Client: My target is a bacterial PilT domain protein. Where does the nanobody sit on it?

Target: MIAVDTNILVRYAVKDDRNQAALATDFLARNRCFVLKTVLIELAWVLSSSAGYNLPRENVHERLLHILGLPDIETEDAAHVAQALTWYAEGMDFADALHLAGSVELAGLATFDRKFVATAEKLDAVPSVLLVR

Starting nanobody: QLQLVETGGGLVKPGGSLRLSCVVSGFTYDVLYNAWVRQAPGKELEWVSSIFEADGEAYYEDSVKGRFTISTDNAKNTLYLQMSSLKPEDTAVYYCARKVLDPDGGKKIHWGQGTQVTVSS

Folding the sequences together gives this model.
Amino acid sequence: MIAVDTNILVRYAVKDDRNQAALATDFLARNRCFVLKTVLIELAWVLSSSAGYNLPRENVHERLLHILGLPDIETEDAAHVAQALTWYAEGMDFADALHLAGSVELAGLATFDRKFVATAEKLDAVPSVLLVR
Amino acid sequence: QLQLVETGGGLVKPGGSLRLSCVVSGFTYDVLYNAWVRQAPGKELEWVSSIFEADGEAYYEDSVKGRFTISTDNAKNTLYLQMSSLKPEDTAVYYCARKVLDPDGGKKIHWGQGTQVTVSS
């Protein structure tokens, strides 16, 4: 089983470099591949950011689900990733969603980010997201 | 609870056609893909076709390419397998499967009970 870097997944998902897209597709089909949570966070950012590919949330969500559905792909903490993708689809930032999903056994998650607090409250997400004042 | 029920199997002559249906009911999370898998008498399970829920991309085992078509109708929560140019070697029990991404357990696969397809003179 081999960990894959973000750029492999970008080439597969976007296919903006014809040769590297073909190589990435072949590599993912021939090997058991592991996707770290840190790679998923970076991938979501690269696909969505205006500095990257500027894809809408719906399209980023679709790309992540497709990659996770590939037959030889495993991911770190798949249950947390599943929850993060649900919250992401509902409007939460993906990194925030994954941090919160990883905090499920804890009393809460502390942040200075007012938008994160508001989004978590709107979605009735658990555990509580607490604003530090 | 998620449930999958296959229908549309039966006896058909070589060269004939069938359409299998898989009705999915119950609560579901993010769907990764839907698939058809078959088991011929005395053989192991063989993957036939998959369709990715998010983008609708479909994939086929080499021996069924050009003869079988997988599709979904999301309004009816139904997966289809259109089979044409059927051959005796297509004789099998056909199962539908759905792979989901579940916050409680990660990746999970749910199976139907199967429907018999027999291709014989």

Consultant: On a mostly helical surface spanning target H61 to T86. Every structure and binding effect here is computed, not measured. Numbering is sequential along each chain, without an antibody scheme.

Client: Call the best design so far the template. Binder D30, in CDR1, rests against target L65. Which direction does binding move with D30Y?

Consultant: Upward, by prediction, so this becomes the template. Y30 lies against target H61, L65 and L85, and hydrogen-bonds to H61, T86 and the backbone of L85 and T86. The ring probably fills a largely nonpolar space that suits aspartate poorly.

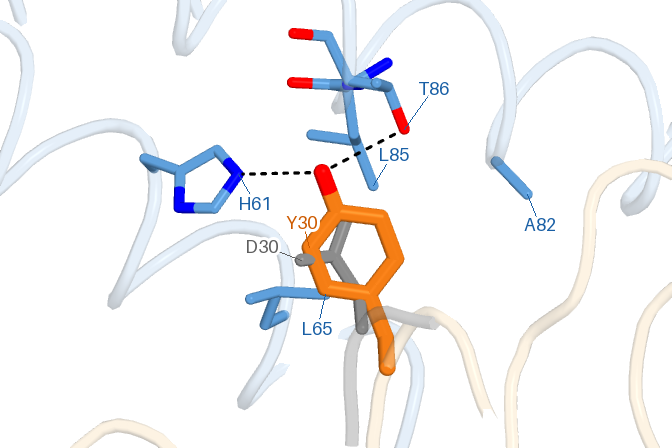
D30Y beside target H61, L65, L85 and T86, with the old side chain gray, the new one orange and target residues blue. Throughout, dashed lines are the polar contacts of just the one model drawn; the text follows the consensus of the predictions, so the two can differ.

Client: Binder Y33 contacts target G69, while binder Y59 grazes target Y12 and H66. Could Y33G with Y59H weaken the interaction?

Consultant: Yes, it likely weakens it greatly. Neither new residue keeps a steady contact, and binder D55 and E57 lose their packing against target H66. Removing the ring at 33 is a plausible cause, but this step cannot separate the changes.

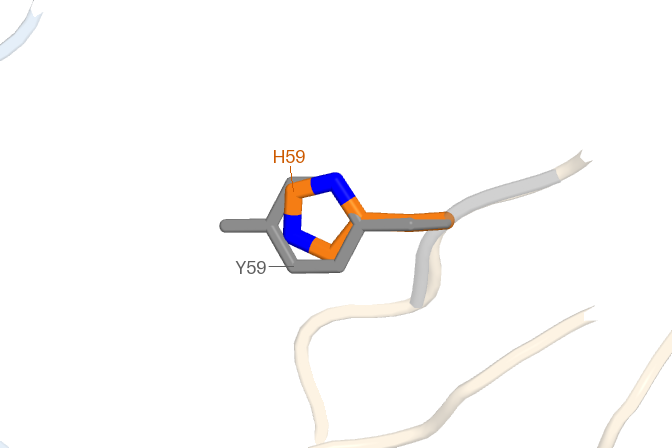
Y59H, with the old binder overlaid on the new pose and no target residue close enough to draw.

Client: Binder D104, in CDR3, has no stable contact. How does D104E stack up against the template?

Consultant: Roughly level in predicted binding, so the template stays. E104 only brushes target A79, and the same charge at the periphery probably alters little.

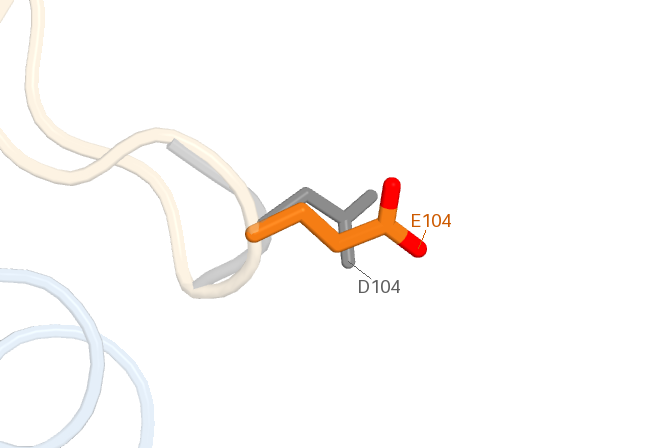
D104E, with no target residue close enough to draw.

Client: Binder Y30 bridges target H61 and T86, and binder G106 skims target A78 and A79. Does Y30S with G106F make a weaker binder?

Consultant: Yes, much weaker in the predictions. S30 retains only a faint touch on target L65, and F106 finds no steady partner. New polar contacts to target Y12 and K15 evidently fail to compensate. Both the lost ring and the lost glycine could matter.

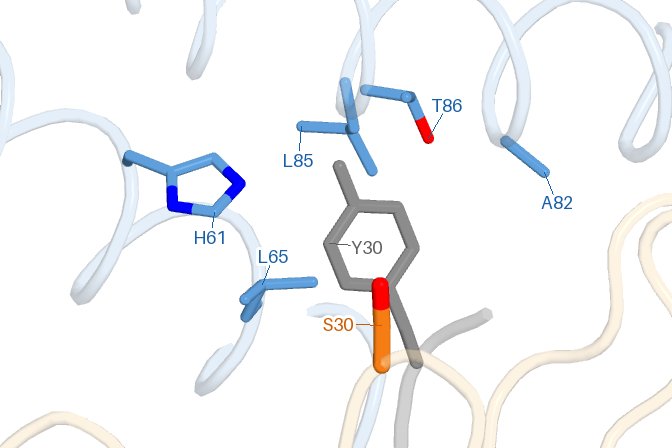
Y30S beside target H61, L65, L85 and T86.

Client: Binder Y33 leans on target G69, while binder G105 has no lasting contact. Which way does binding move with Y33R and G105N?

Consultant: Upward, as modelled, and both enter the template. R33 hydrogen-bonds to the target's G69 backbone and meets P71. Binder K99 gains contact with target G69 and a bond to the L70 backbone. N105 engages nothing steadily, so arginine looks the likelier contributor, though this step doesn't isolate it.

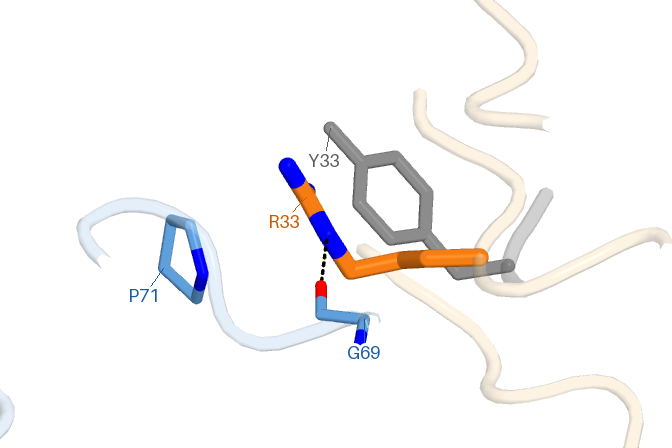
Y33R beside target G69 and P71.

Client: Binder G106 lies just within reach of target A78 and A79. Could G106W weaken the interaction?

Consultant: Yes, a large loss is predicted. W106 makes no stable contact. Despite some new packing elsewhere, binder Y30 and R33 lose their backbone bonds to target L85 and G69, respectively. Perhaps CDR3 needs glycine's small size or flexibility here, which would also fit the G106F variant.

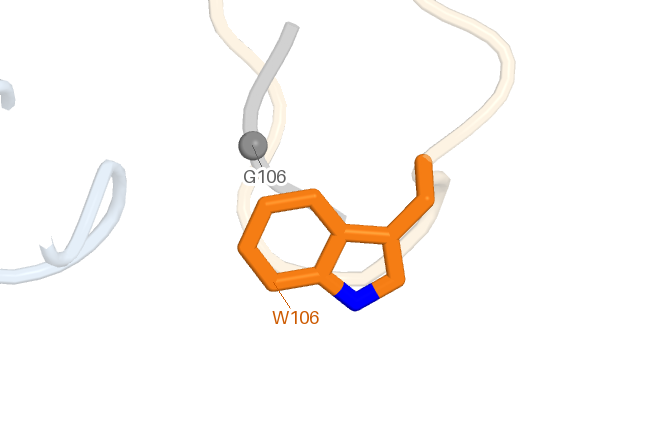
G106W, with the old binder overlaid on the new pose and no target residue close enough to draw.

Client: Binder L32, in CDR1, nestles against target L65, L68 and G69. How does L32K compare with the template?

Consultant: Far behind it in predicted binding. The variant cannot be placed reliably, so its contacts are unknown. Burying a charge among those leucines would probably be costly.

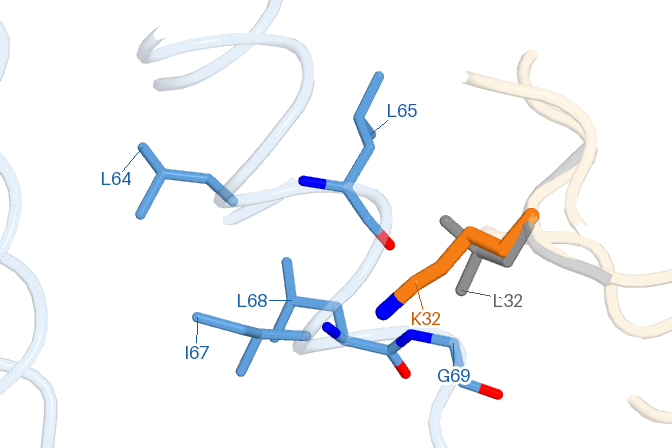
L32K overlaid on the earlier design's pose, near target L65, L68 and G69.

Client: In CDR2, binder A54 touches target E62 and L65. Binder D55 touches target E62 and H66, hydrogen-bonding to the latter. Does A54K with D55A make a weaker binder?

Consultant: Yes, weaker by prediction. K54 meets target E62 without forming a salt bridge, and A55 merely grazes it. Losing the H66 bond may be the cost, though either change could contribute.

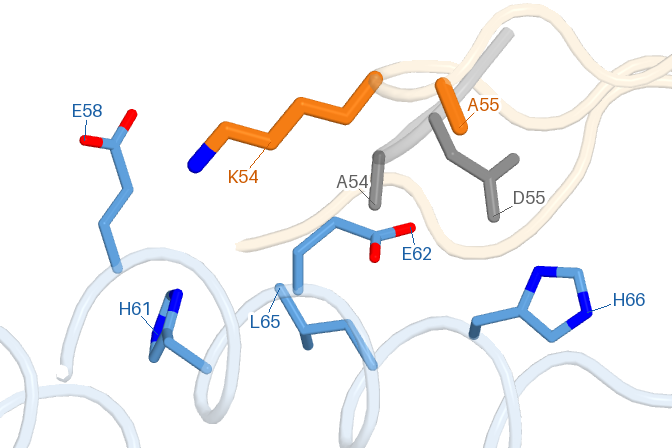
A54K and D55A beside target E62, L65 and H66.

Client: Back to binder L32, against target L65, L68 and G69. Where does binding go with L32T?

Consultant: Sharply downward, as computed, with no trustworthy pose. Threonine is uncharged, so charge alone cannot explain both results here. The patch seems to need leucine's nonpolar bulk.

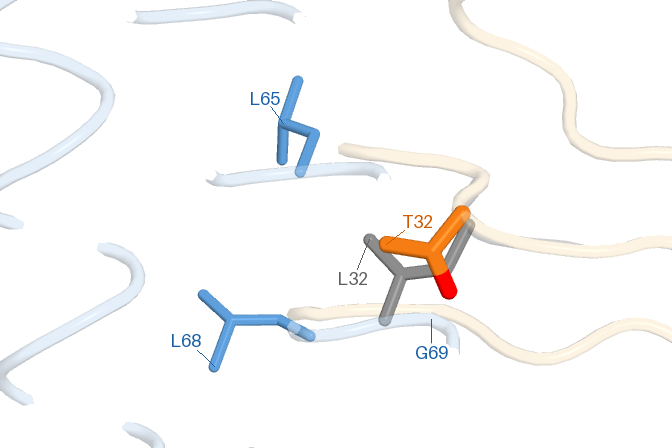
L32T beside target L65, L68 and G69.

Client: Binder L101, in CDR3, covers target A78 and A82. Could L101K weaken the interaction?

Consultant: Yes, it is expected to weaken it severely, and no dependable pose emerges. Those alanines offer a nonpolar surface that probably cannot repay lysine for shedding water.

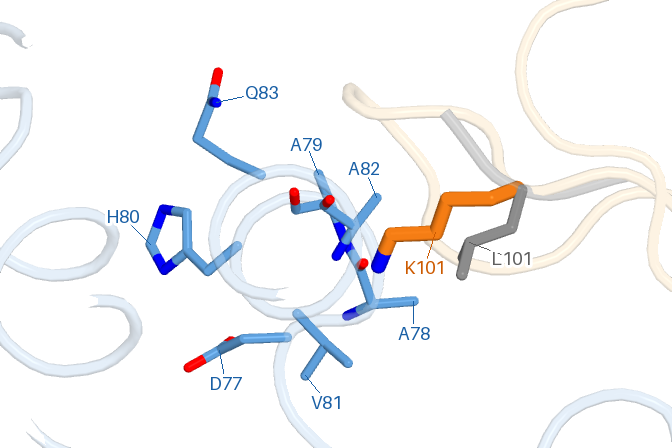
L101K overlaid on the earlier design's pose, near target A78, A79 and A82.

Client: Binder Y30 hydrogen-bonds to target H61, L85 and T86, and binder E57 rests on target H66. How does Y30F with E57H stack up?

Consultant: Roughly level in the predictions, so neither change is kept. F30 loses the hydrogen bonds but contacts target H61, L65, A82, L85 and T86, while H57 scarcely reaches H66. The ring may matter more than its hydroxyl, although binder K107 also gains contacts with target L68 and T75, which could mask a loss.

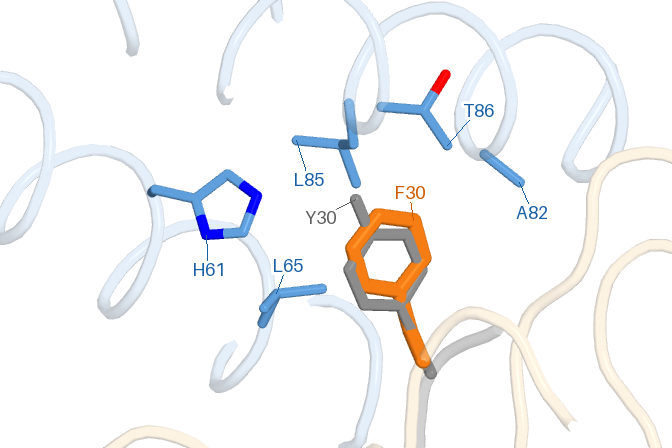
Y30F beside target H61, L65, A82, L85 and T86.

Client: Binder K99, in CDR3, touches target G69 and bonds to the L70 backbone. Does K99L make a weaker binder?

Consultant: No, a stronger one by prediction, and it becomes the template. L99 gives up that bond but stays against G69, while binder K107 regains packing with target L68 and a hydrogen bond to T75. Leucine may be cheaper to bury against this loop than a charged side chain.

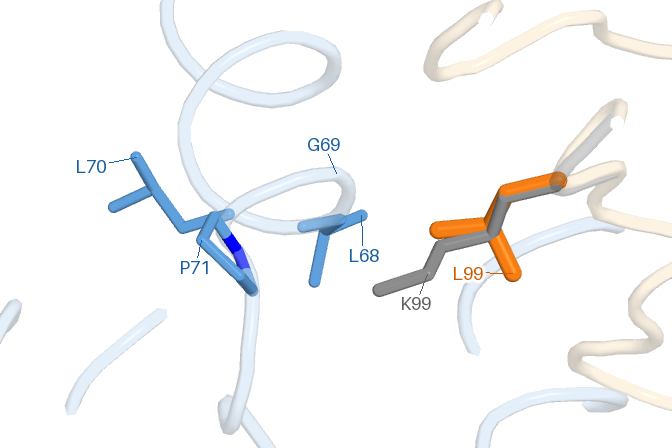
K99L beside target L68, G69, L70 and P71.

Client: Binder R33 bonds to the target's G69 backbone and lies against P71. Which direction does binding take with R33E?

Consultant: Steeply downward, as modelled. E33 hardly reaches G69, and binder K107 loses its regained contacts. Glutamate cannot donate a hydrogen bond to a backbone carbonyl, which probably explains part of the loss.

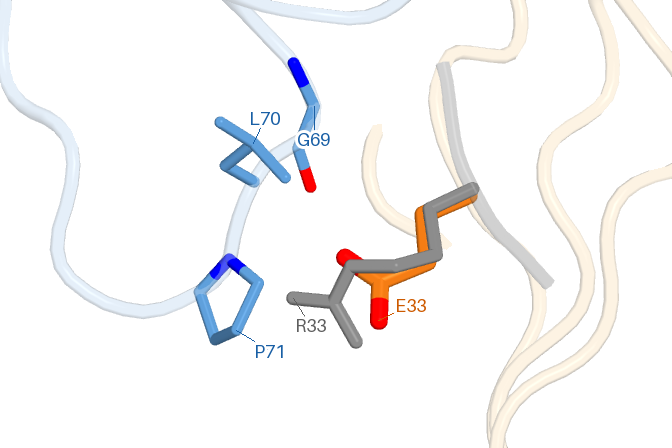
R33E beside target G69, L70 and P71.

Client: Binder Y30 sits among target H61, L65, L85 and T86, and binder R33 holds target G69 and P71. Could Y30L with R33H weaken the interaction?

Consultant: Yes, the predicted drop is large. L30 contacts only target A82 and L85. H33 keeps the G69 bond but misses P71. Both side chains may be too short, though their shares cannot be separated.

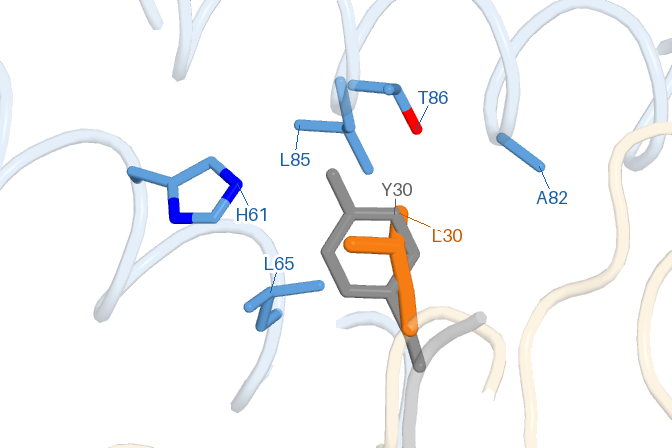
Y30L beside target H61, L65, A82, L85 and T86.

Client: Binder P103, in CDR3, sits against target A82 and Q83. How does P103L fare against the template?

Consultant: Behind it in predicted binding. L103 touches the same residues, so local contacts don't explain the result. Proline may brace the loop, since binder K107 loses its packing with target L68 and its bond to T75.

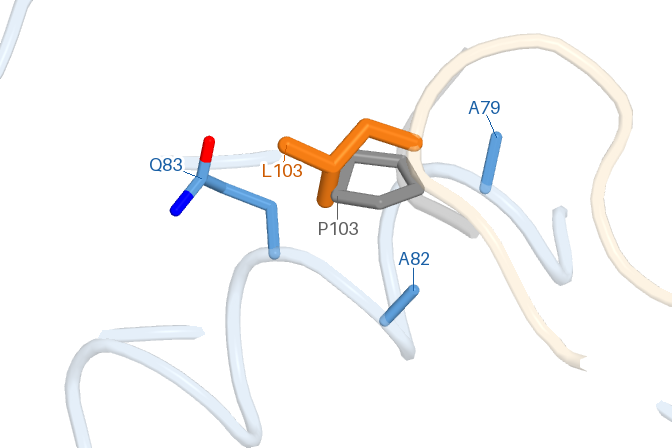
P103L beside target A79, A82 and Q83.

Client: Which design comes out best overall?

Consultant: The one carrying D30Y, Y33R, K99L and G105N. It has a confidently modelled interface and is predicted to bind far better than the start.

Final nanobody: QLQLVETGGGLVKPGGSLRLSCVVSGFTYYVLRNAWVRQAPGKELEWVSSIFEADGEAYYEDSVKGRFTISTDNAKNTLYLQMSSLKPEDTAVYYCARLVLDPDNGKKIHWGQGTQVTVSS

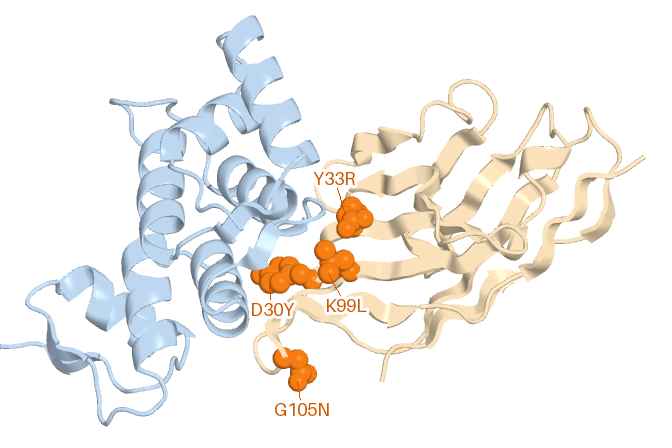
The whole final complex, with the target pale blue, the binder pale orange and side chains that differ from the start as orange spheres.

Client: What does this target want from a binder?

Consultant: The predictions favor nonpolar cover for its helices: an aromatic ring at binder position 30, leucine at 32 against target L65 and L68, and leucine at 101 over target A78 and A82. At the target's G69 to P71 stretch, they favor arginine at binder 33, a long hydrogen-bond donor, and leucine over lysine at 99.

Around that core, binder D55 and E57 contact target H66 and form salt bridges with R63 in the final model. Binder F52 covers target H66, G69 and L70, and binder K107 bonds to target L68, I73 and T75, though no step varies either position.

In the binder, the predictions also favor keeping P103 and G106, and avoiding lysine or small polar residues on the nonpolar patches, an acid at 33 and bulky rings at 106.